# A minibinder for a pectinesterase inhibitor domain

The target is a pectinesterase inhibitor domain-containing protein from Pooideae: MRSARVPTGKLLLIAALTAFSPLNCADATPESTCKAAADIDKRVNYDFCVSKLLAHHDSTEADAWGLAQISALIGANNAGDAMEDIKALLAKPGTGEKERSVLGHAGDLYDRVATAFIVAHDHINMRRYAAGKEKVAETVGFVRQCDEAFAKAGVSSLLKRESADSVQLAIICTAITNLIK

The starting binder is a helical protein of 92 residues: DGVEFFKERSREVKEELRELPPDNEAIKKVVIMSFDKFQNRLREDLKGAGEEERKEILKLYKERLEELEEDIEEEVEEILEEEEEEEEEEEE

Backbone model:
Amino acid sequence: MRSARVPTGKLLLIAALTAFSPLNCADATPESTCKAAADIDKRVNYDFCVSKLLAHHDSTEADAWGLAQISALIGANNAGDAMEDIKALLAKPGTGEKERSVLGHAGDLYDRVATAFIVAHDHINMRRYAAGKEKVAETVGFVRQCDEAFAKAGVSSLLKRESADSVQLAIICTAITNLIK
Amino acid sequence: DGVEFFKERSREVKEELRELPPDNEAIKKVVIMSFDKFQNRLREDLKGAGEEERKEILKLYKERLEELEEDIEEEVEEILEEEEEEEEEEEE
Repeated sequence: MRSARVPTGKLLLIAALTAFSPLNCADATPESTCKAAADIDKRVNYDFCVSKLLAHHDSTEADAWGLAQISALIGANNAGDAMEDIKALLAKPGTGEKERSVLGHAGDLYDRVATAFIVAHDHINMRRYAAGKEKVAETVGFVRQCDEAFAKAGVSSLLKRESADSVQLAIICTAITNLIK
Repeated sequence: DGVEFFKERSREVKEELRELPPDNEAIKKVVIMSFDKFQNRLREDLKGAGEEERKEILKLYKERLEELEEDIEEEVEEILEEEEEEEEEEEE
């Protein structure tokens, strides 16, 4: 009788783990990745980058590819928060018609920011880095259009922090994407 | 353990997204952002929690997950209905 002895699960698991993990890959952390991003793009705010990435539930164990995707998700969520603030302002009975028109336009623009970050996330996930970076660049354009809409209407922007954060997240996402090997 | 339940559900939902038309950006946005935001809030609430507090938080979030998924399904239905209406208007 010939019986094929299956190797113990420990031996199969060890072989699979060895074949999966390249030996020369350096572990990425939010700190090391934000430092590398700031080194290649001086517009990157290191402390902001680390703070945002560390707050995300998936940042542990993520490599540069994962952290680029996470930065896009953070950008989309930041835009979503801006949209929620706009909805709250529009619900107030004291909001005038001109303010409603500007806020409605701003809401549409931040909806497009969120969408562009999600599409960028999907492109980066599929290793389409040039397409991802093009979508990230679109977010900056939409944020600037929002800022200009407030200025043109003579209404002080109620979204200055969200705009600055969105632009930073776009810069960070692009810089981290450029680190992906 | 307790966090694994939410990761598995997120994976299942991402699999369901693959059954949708590949370019439905609005649906992808709603689903991906809603689950990501939910998991971030869960992680934040679990910070510094002891074992008993952790159990209570995970139990609360299981209930909130059901509400989230219902809200997502309603929003997805609205998106699909709006897209059908736009297609009919363009044909006229």

The site consists of target helices and an adjoining loop that carries His56, His57 and Asp58. Target Leu73, Ala76, Ala114 and Ile118 provide a nonpolar surface, bordered by polar Asn77 and acidic Asp81, Asp111 and Asp122. The binder lays its second helix across this site.

All structures here are computed rather than measured, and every verdict on binding is a prediction drawn from a modeled interface. Each change is made to the binder, and each design is compared with the best so far, called the working design.

## The contact face of helix 2

Design 1, p.Glu25Asp + p.Met33Leu + p.Asp36Glu + p.Asn40Pro, is predicted to impair binding severely. In the starting binder, Glu25 lies against target Thr115 and Val119, and Met33 against target Ala76, Ala114 and Ile118. Binder Asp36 hydrogen-bonds to target His56 and Asn77, and binder Asn40 to the backbone of target His57. The variant cannot be placed reliably on the target. Proline, which lacks a backbone NH, may distort helix 2, but its effect cannot be separated from the others.

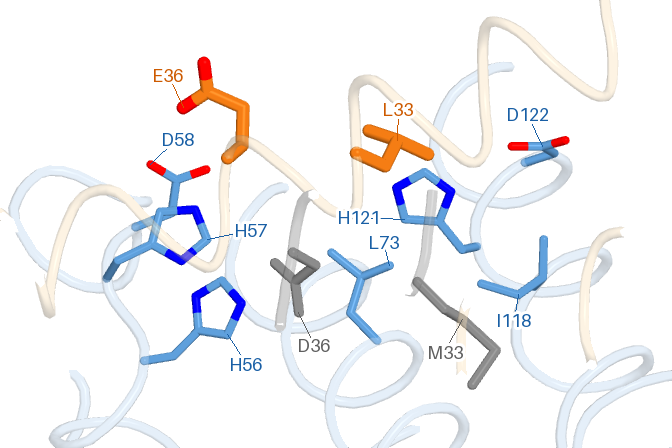
The changes p.Asp36Glu + p.Met33Leu are overlaid on the earlier pose near target His56, Leu73 and Ile118, with old side chains gray, new ones orange and target residues blue. In every panel, a dashed line is a polar contact in that particular model; only those that persist from model to model count as bonds in the text.

Design 2, p.Glu25Arg + p.Asp36Arg + p.Lys37Glu, is strongly disfavored by the calculation. Each change reverses a charge, and no convincing complex emerges. Binder Lys37 had formed a salt bridge with target Asp81, which glutamate would probably repel, while arginine may be too long for the hydrogen bonds made by binder Asp36. The starting binder remains the working design.

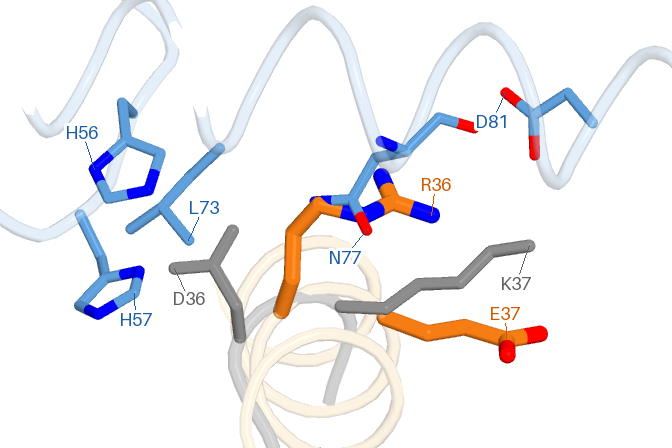
The changes p.Asp36Arg + p.Lys37Glu are overlaid on the earlier pose beside target His56, Asn77 and Asp81.

Design 3, p.Lys37Arg, is expected to enhance affinity. Arginine preserves the salt bridge to target Asp81 and also rests against target Asn77, hydrogen-bonding to its side chain and backbone. The broad guanidinium group can engage neighboring acceptors at once, which probably explains its advantage over lysine. Arg37 is carried forward.

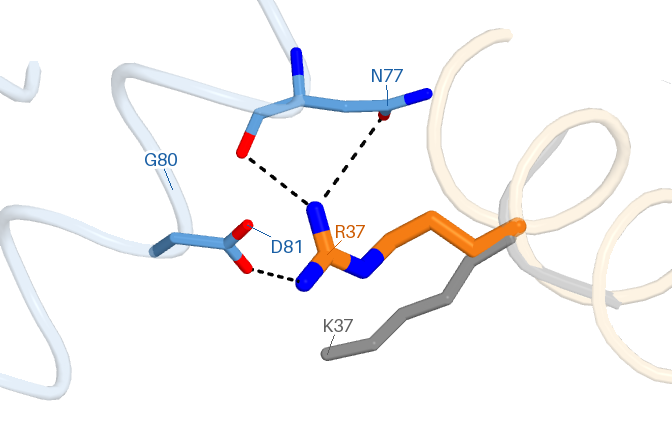
The change p.Lys37Arg is shown with target Asn77, Gly80 and Asp81.

## Helix 1 and the edges of the site

Design 4, p.Arg11Asp + p.Glu16Met + p.Lys28Ala + p.Asp36Thr, is a much poorer predicted binder. Binder Ala28 cannot keep the lysine's salt bridge to target Asp122, and Thr36 loses the aspartate's hydrogen bonds to target His56, His57 and Asn77. The binder shifts, and Met16 on helix 1 meets target Lys10 and Leu11, outside the original site. Binder position 11 has no lasting contact before or after. The lost polar interactions are a plausible cause, although no change is isolated.

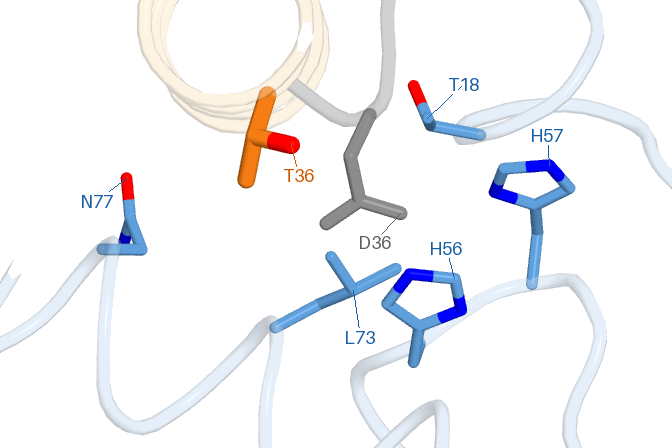
The change p.Asp36Thr is shown with target His56, His57, Leu73 and Asn77.

Design 5, p.Glu16Arg, is expected to reduce affinity sharply. Binder Glu16 has no stable contact with the target, yet reversing its charge leaves the model without a dependable binding mode. The contacts do not explain this result.

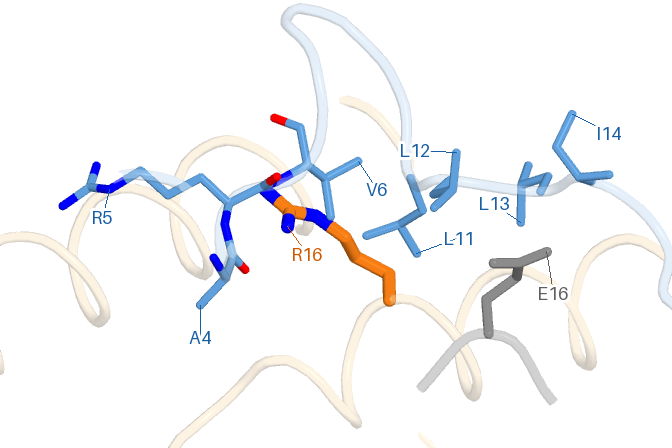
The change p.Glu16Arg is overlaid on the earlier pose near target Arg5, Val6 and Leu11.

The calculation disfavors design 6, p.Lys7Leu. Binder Lys7 reaches from helix 1 to form a salt bridge with target Asp58, whereas leucine finds no steady partner. The binder moves, linking its Arg37 to target Glu84 and its Arg43 to the backbone of target His56. These gains apparently do not make up for the change, and Lys7 stays.

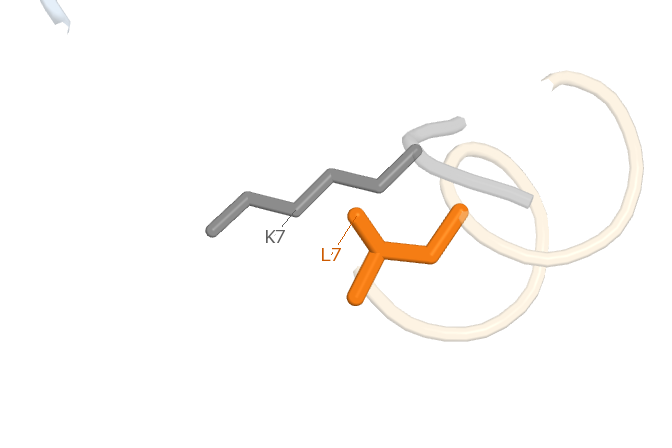
The change p.Lys7Leu is shown with no target residue near enough to draw.

## The histidine loop and the helical surface

Design 7, p.Val13His + p.Asp36Glu + p.Asn40Asp + p.Arg43Lys, is predicted to impair binding greatly. In the working design, Asp36 and Asn40 engage the target's histidine loop, Arg43 hydrogen-bonds to the backbone of target Leu54 and Ala55, and Val13 has no regular partner. The variant has no reliable placement. Its helix 2 changes look conservative, but they alter reach, charge or hydrogen-bond donors, any of which could spoil a close polar fit.

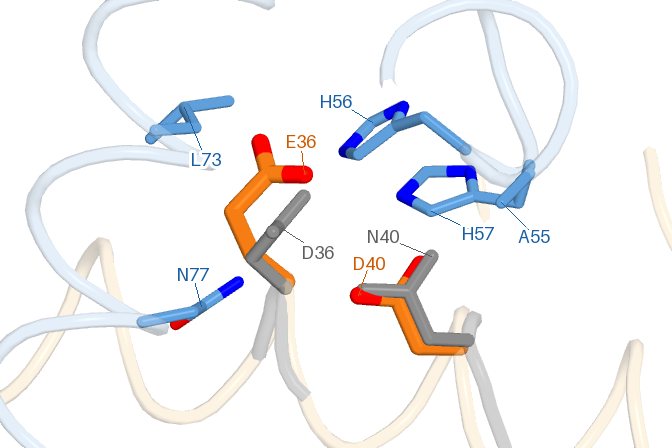
The changes p.Asp36Glu + p.Asn40Asp are overlaid on the earlier pose beside target His56, His57 and Asn77.

Design 8, p.Gln39Leu, is a better predicted binder. Both side chains lie against target His57, and the glutamine makes no hydrogen bond to it. Leucine probably suits the position because it can cover the histidine ring without burying an unpaired amide. The working design now carries Arg37 and Leu39.

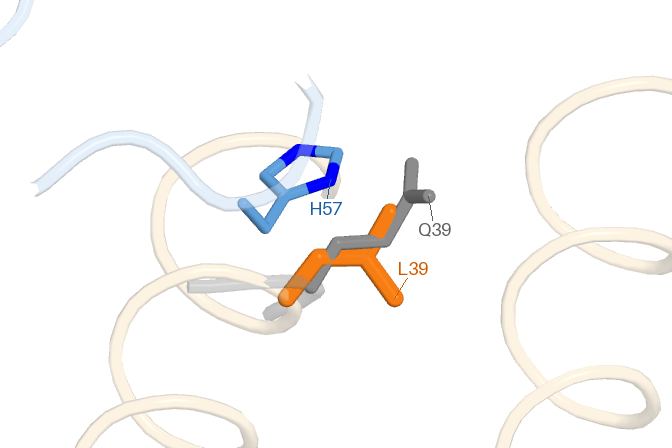
The change p.Gln39Leu is shown beside target His57.

With p.Asp23Asn + p.Lys28Gln + p.Ile32Arg + p.Asp36Asn, design 9 is heavily disfavored by the calculation. No trustworthy complex is obtained. Neutralizing binder Asp23 could ease repulsion from target Asp122, but glutamine at binder position 28 gives up the salt bridge to that same residue. Binder Arg32 would bring a charge where isoleucine covered target Ile118 and His121, and Asn36 alters a hydrogen-bonding group. Any of these costs might outweigh the relief.

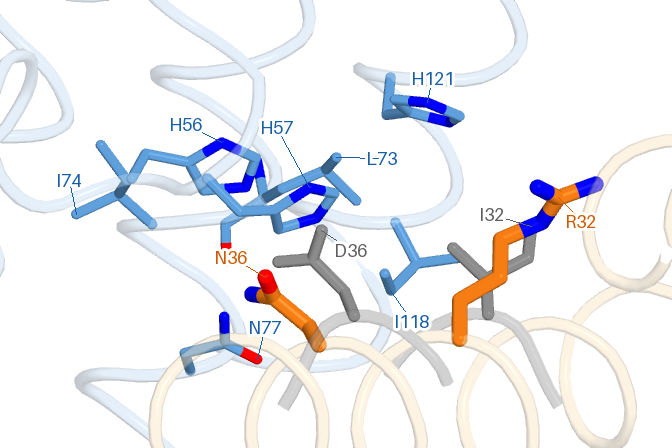
The changes p.Asp36Asn + p.Ile32Arg are overlaid on the earlier pose near target His56, Asn77, Ile118 and His121.

Design 10, p.Lys7Tyr + p.Lys29Arg + p.Leu39Glu + p.Asn40Tyr, is expected to reduce affinity. Binder Arg29 keeps the lysine's salt bridge to target Asp111 and adds hydrogen bonds to that residue's backbone and to target Thr115. Binder Tyr7 hydrogen-bonds to target Asp58, whereas Lys7 in this working design only grazes His57. However, binder Glu39 puts a negative charge near target Asp58, and Tyr40 loses the hydrogen bond to the target His57 backbone. As the binder shifts, its Asp36 also loses contacts. The losses around the loop seem to outweigh the gains.

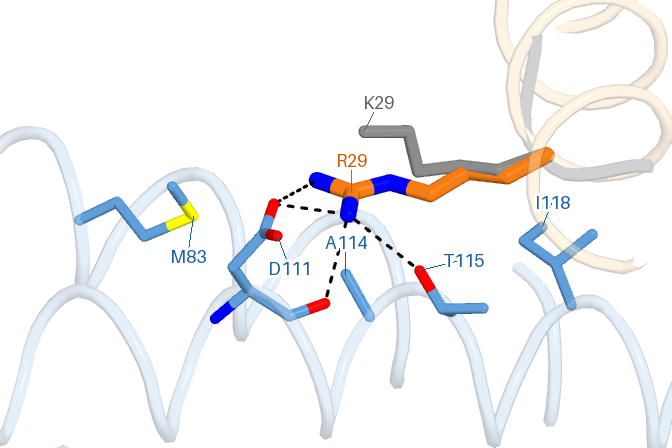
The change p.Lys29Arg is shown with target Asp111, Ala114, Thr115 and Ile118.

Design 11, p.Lys29Tyr + p.Asp36Gly + p.Arg37Val + p.Arg43Lys, is a far poorer predicted binder. The changes remove the charges that paired binder Lys29 with target Asp111 and binder Arg37 with target Asp81 and Glu84, as well as the entire Asp36 side chain. Glycine may also loosen the helix. These explanations rest on the old contacts, since the new binding mode is uncertain.

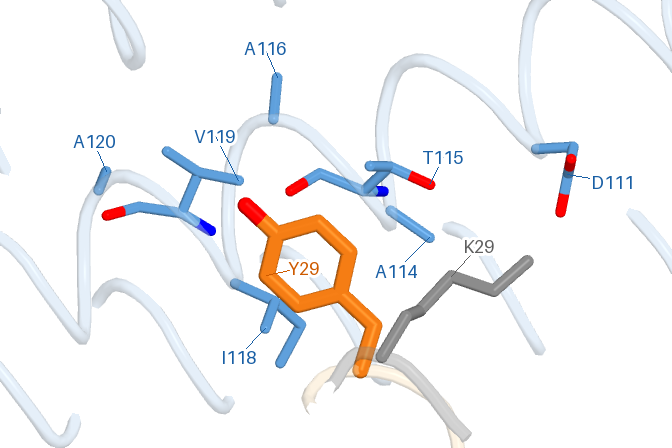
The change p.Lys29Tyr is overlaid on the earlier pose near target Asp111, Thr115 and Ile118.

Design 12, p.Lys29Met, is predicted to impair binding. Methionine covers target Ala114, Thr115 and Ile118 as lysine does, but cannot form the salt bridge to Asp111. Although other contacts also rearrange, this single change suggests that lysine serves two purposes: its hydrocarbon stem packs against the target while its charged tip pairs with an acid.

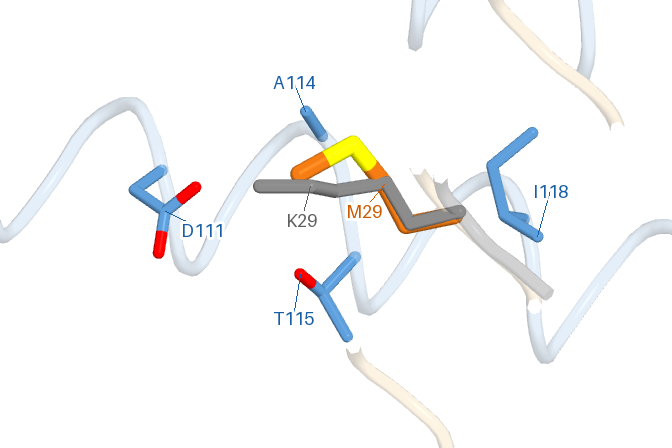
The change p.Lys29Met is shown with target Asp111, Ala114, Thr115 and Ile118.

Design 13, p.Asn40Thr, is disfavored by the calculation. The asparagine's hydrogen bond to the target His57 backbone disappears, threonine merely brushes target His56 and His57, and the binder shifts. The shorter, branched side chain probably lacks the reach of the amide. The working design keeps Asn40.

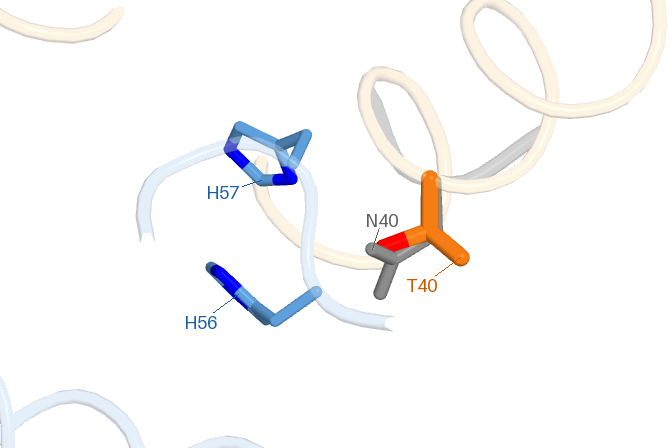
The change p.Asn40Thr is shown beside target His56 and His57.

## The flanks of the contact face and the supporting helices

Design 14, p.Pro21Leu + p.Lys28Arg + p.Arg43His + p.Glu44Lys, is predicted to improve binding. Binder Arg28 retains the salt bridge to target Asp122. Binder His43 stays against target His57 but gives up the backbone hydrogen bonds to target Leu54 and Ala55, so these appear dispensable here. Binder positions 21 and 44 have no persistent target contact in either form.

Elsewhere, binder Lys29 gains a hydrogen bond to target Thr115, binder Asn40 engages the loop histidines more fully, and binder Asp23 no longer sits near the like charge of target Asp122. These adjustments may outweigh the loss of contacts with target His121 and Asn125, but no single change can take the credit. All four enter the working design.

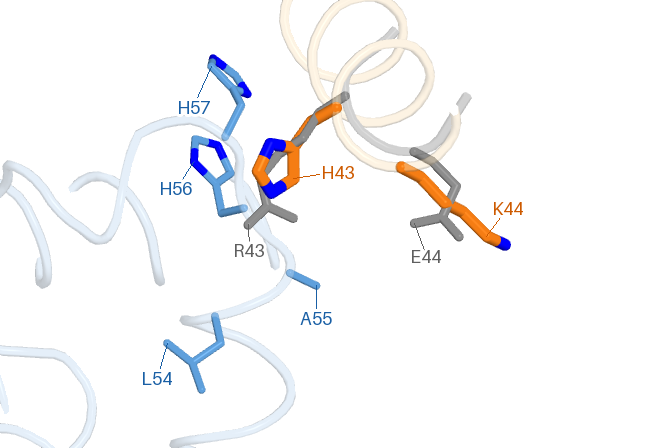
The changes p.Arg43His + p.Glu44Lys are shown with target Leu54, Ala55, His56 and His57.

Design 15, p.Glu25His + p.Lys29Gly + p.Asn40Gly, is expected to reduce affinity greatly. Binder His25 still rests on target Val119, but Gly29 loses the salt bridge to target Asp111 and nearly all the adjacent packing, while Gly40 loses the hydrogen bonds to target His57. The binder moves, and its Arg37 loses contacts with target Asn77. The glycines are the likeliest cause, as they both remove side chains and tend to destabilize helices.

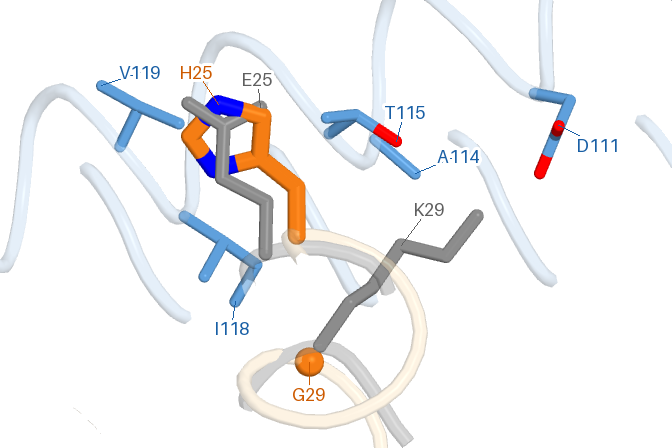
The changes p.Lys29Gly + p.Glu25His are shown with target Asp111, Thr115, Ile118 and Val119.

Design 16, p.Val13Ala + p.Arg18Phe + p.Leu60Glu, is favored by the calculation. Binder Arg18 had only a glancing contact with target Asn125, and none of the new residues, on helices 1 and 3, touches the target consistently. The hydrogen bond from binder Lys29 to target Thr115 is lost. The contacts therefore do not account for the gain, although an effect on the binder's own fold is possible. All three changes are kept.

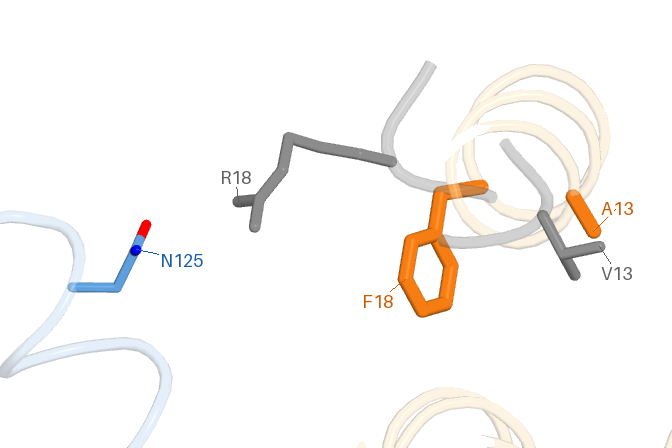
The changes p.Arg18Phe + p.Val13Ala are shown with target Asn125.

## The interface as a whole

Design 16 is the best overall and a far better predicted binder than the start. It carries p.Val13Ala + p.Arg18Phe + p.Pro21Leu + p.Lys28Arg + p.Lys37Arg + p.Gln39Leu + p.Arg43His + p.Glu44Lys + p.Leu60Glu.

Its sequence is: DGVEFFKERSREAKEELFELLPDNEAIRKVVIMSFDRFLNRLHKDLKGAGEEERKEILKEYKERLEELEEDIEEEVEEILEEEEEEEEEEEE

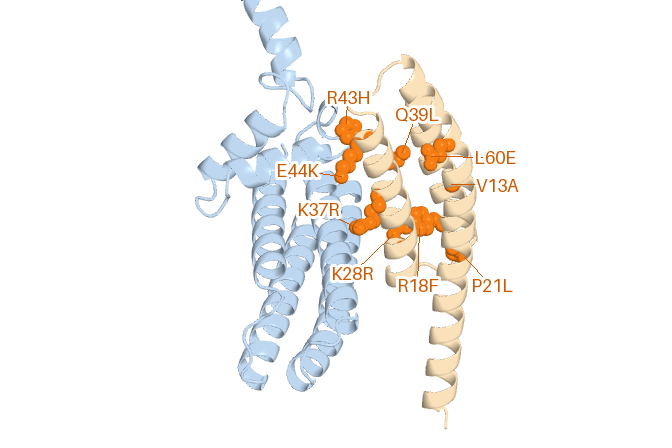
The final complex shows the target in pale blue and the binder in pale orange, with side chains that differ from the start as orange spheres.

The predictions favor a helix with a nonpolar center and positive side chains placed opposite the target's acids. Binder Ile32 and Met33 cover the surface around target Ile118. Binder Arg28 pairs with target Asp122, Lys29 with target Asp111, and Arg37 with target Asp81 and Asn77, while Lys7 on helix 1 can reach target Asp58. Single changes support arginine over lysine at position 37, and lysine over the nonpolar replacements tried at positions 7 and 29.

At the target's histidine loop, the predictions favor nonpolar leucine at binder position 39 and hydrogen-bonding asparagine at 40, with histidine accepted at 43. Binder Asp36 also appears worth preserving: every design that replaces it is a much poorer predicted binder, although it is never changed alone. The calculations argue against glycine or proline in the contact helix, a charge at binder position 32, and acids facing target Asp58 or Asp81, with the caution that these lessons come from combined changes. They also disfavor arginine at binder position 16, so a position without target contacts is not necessarily free to vary.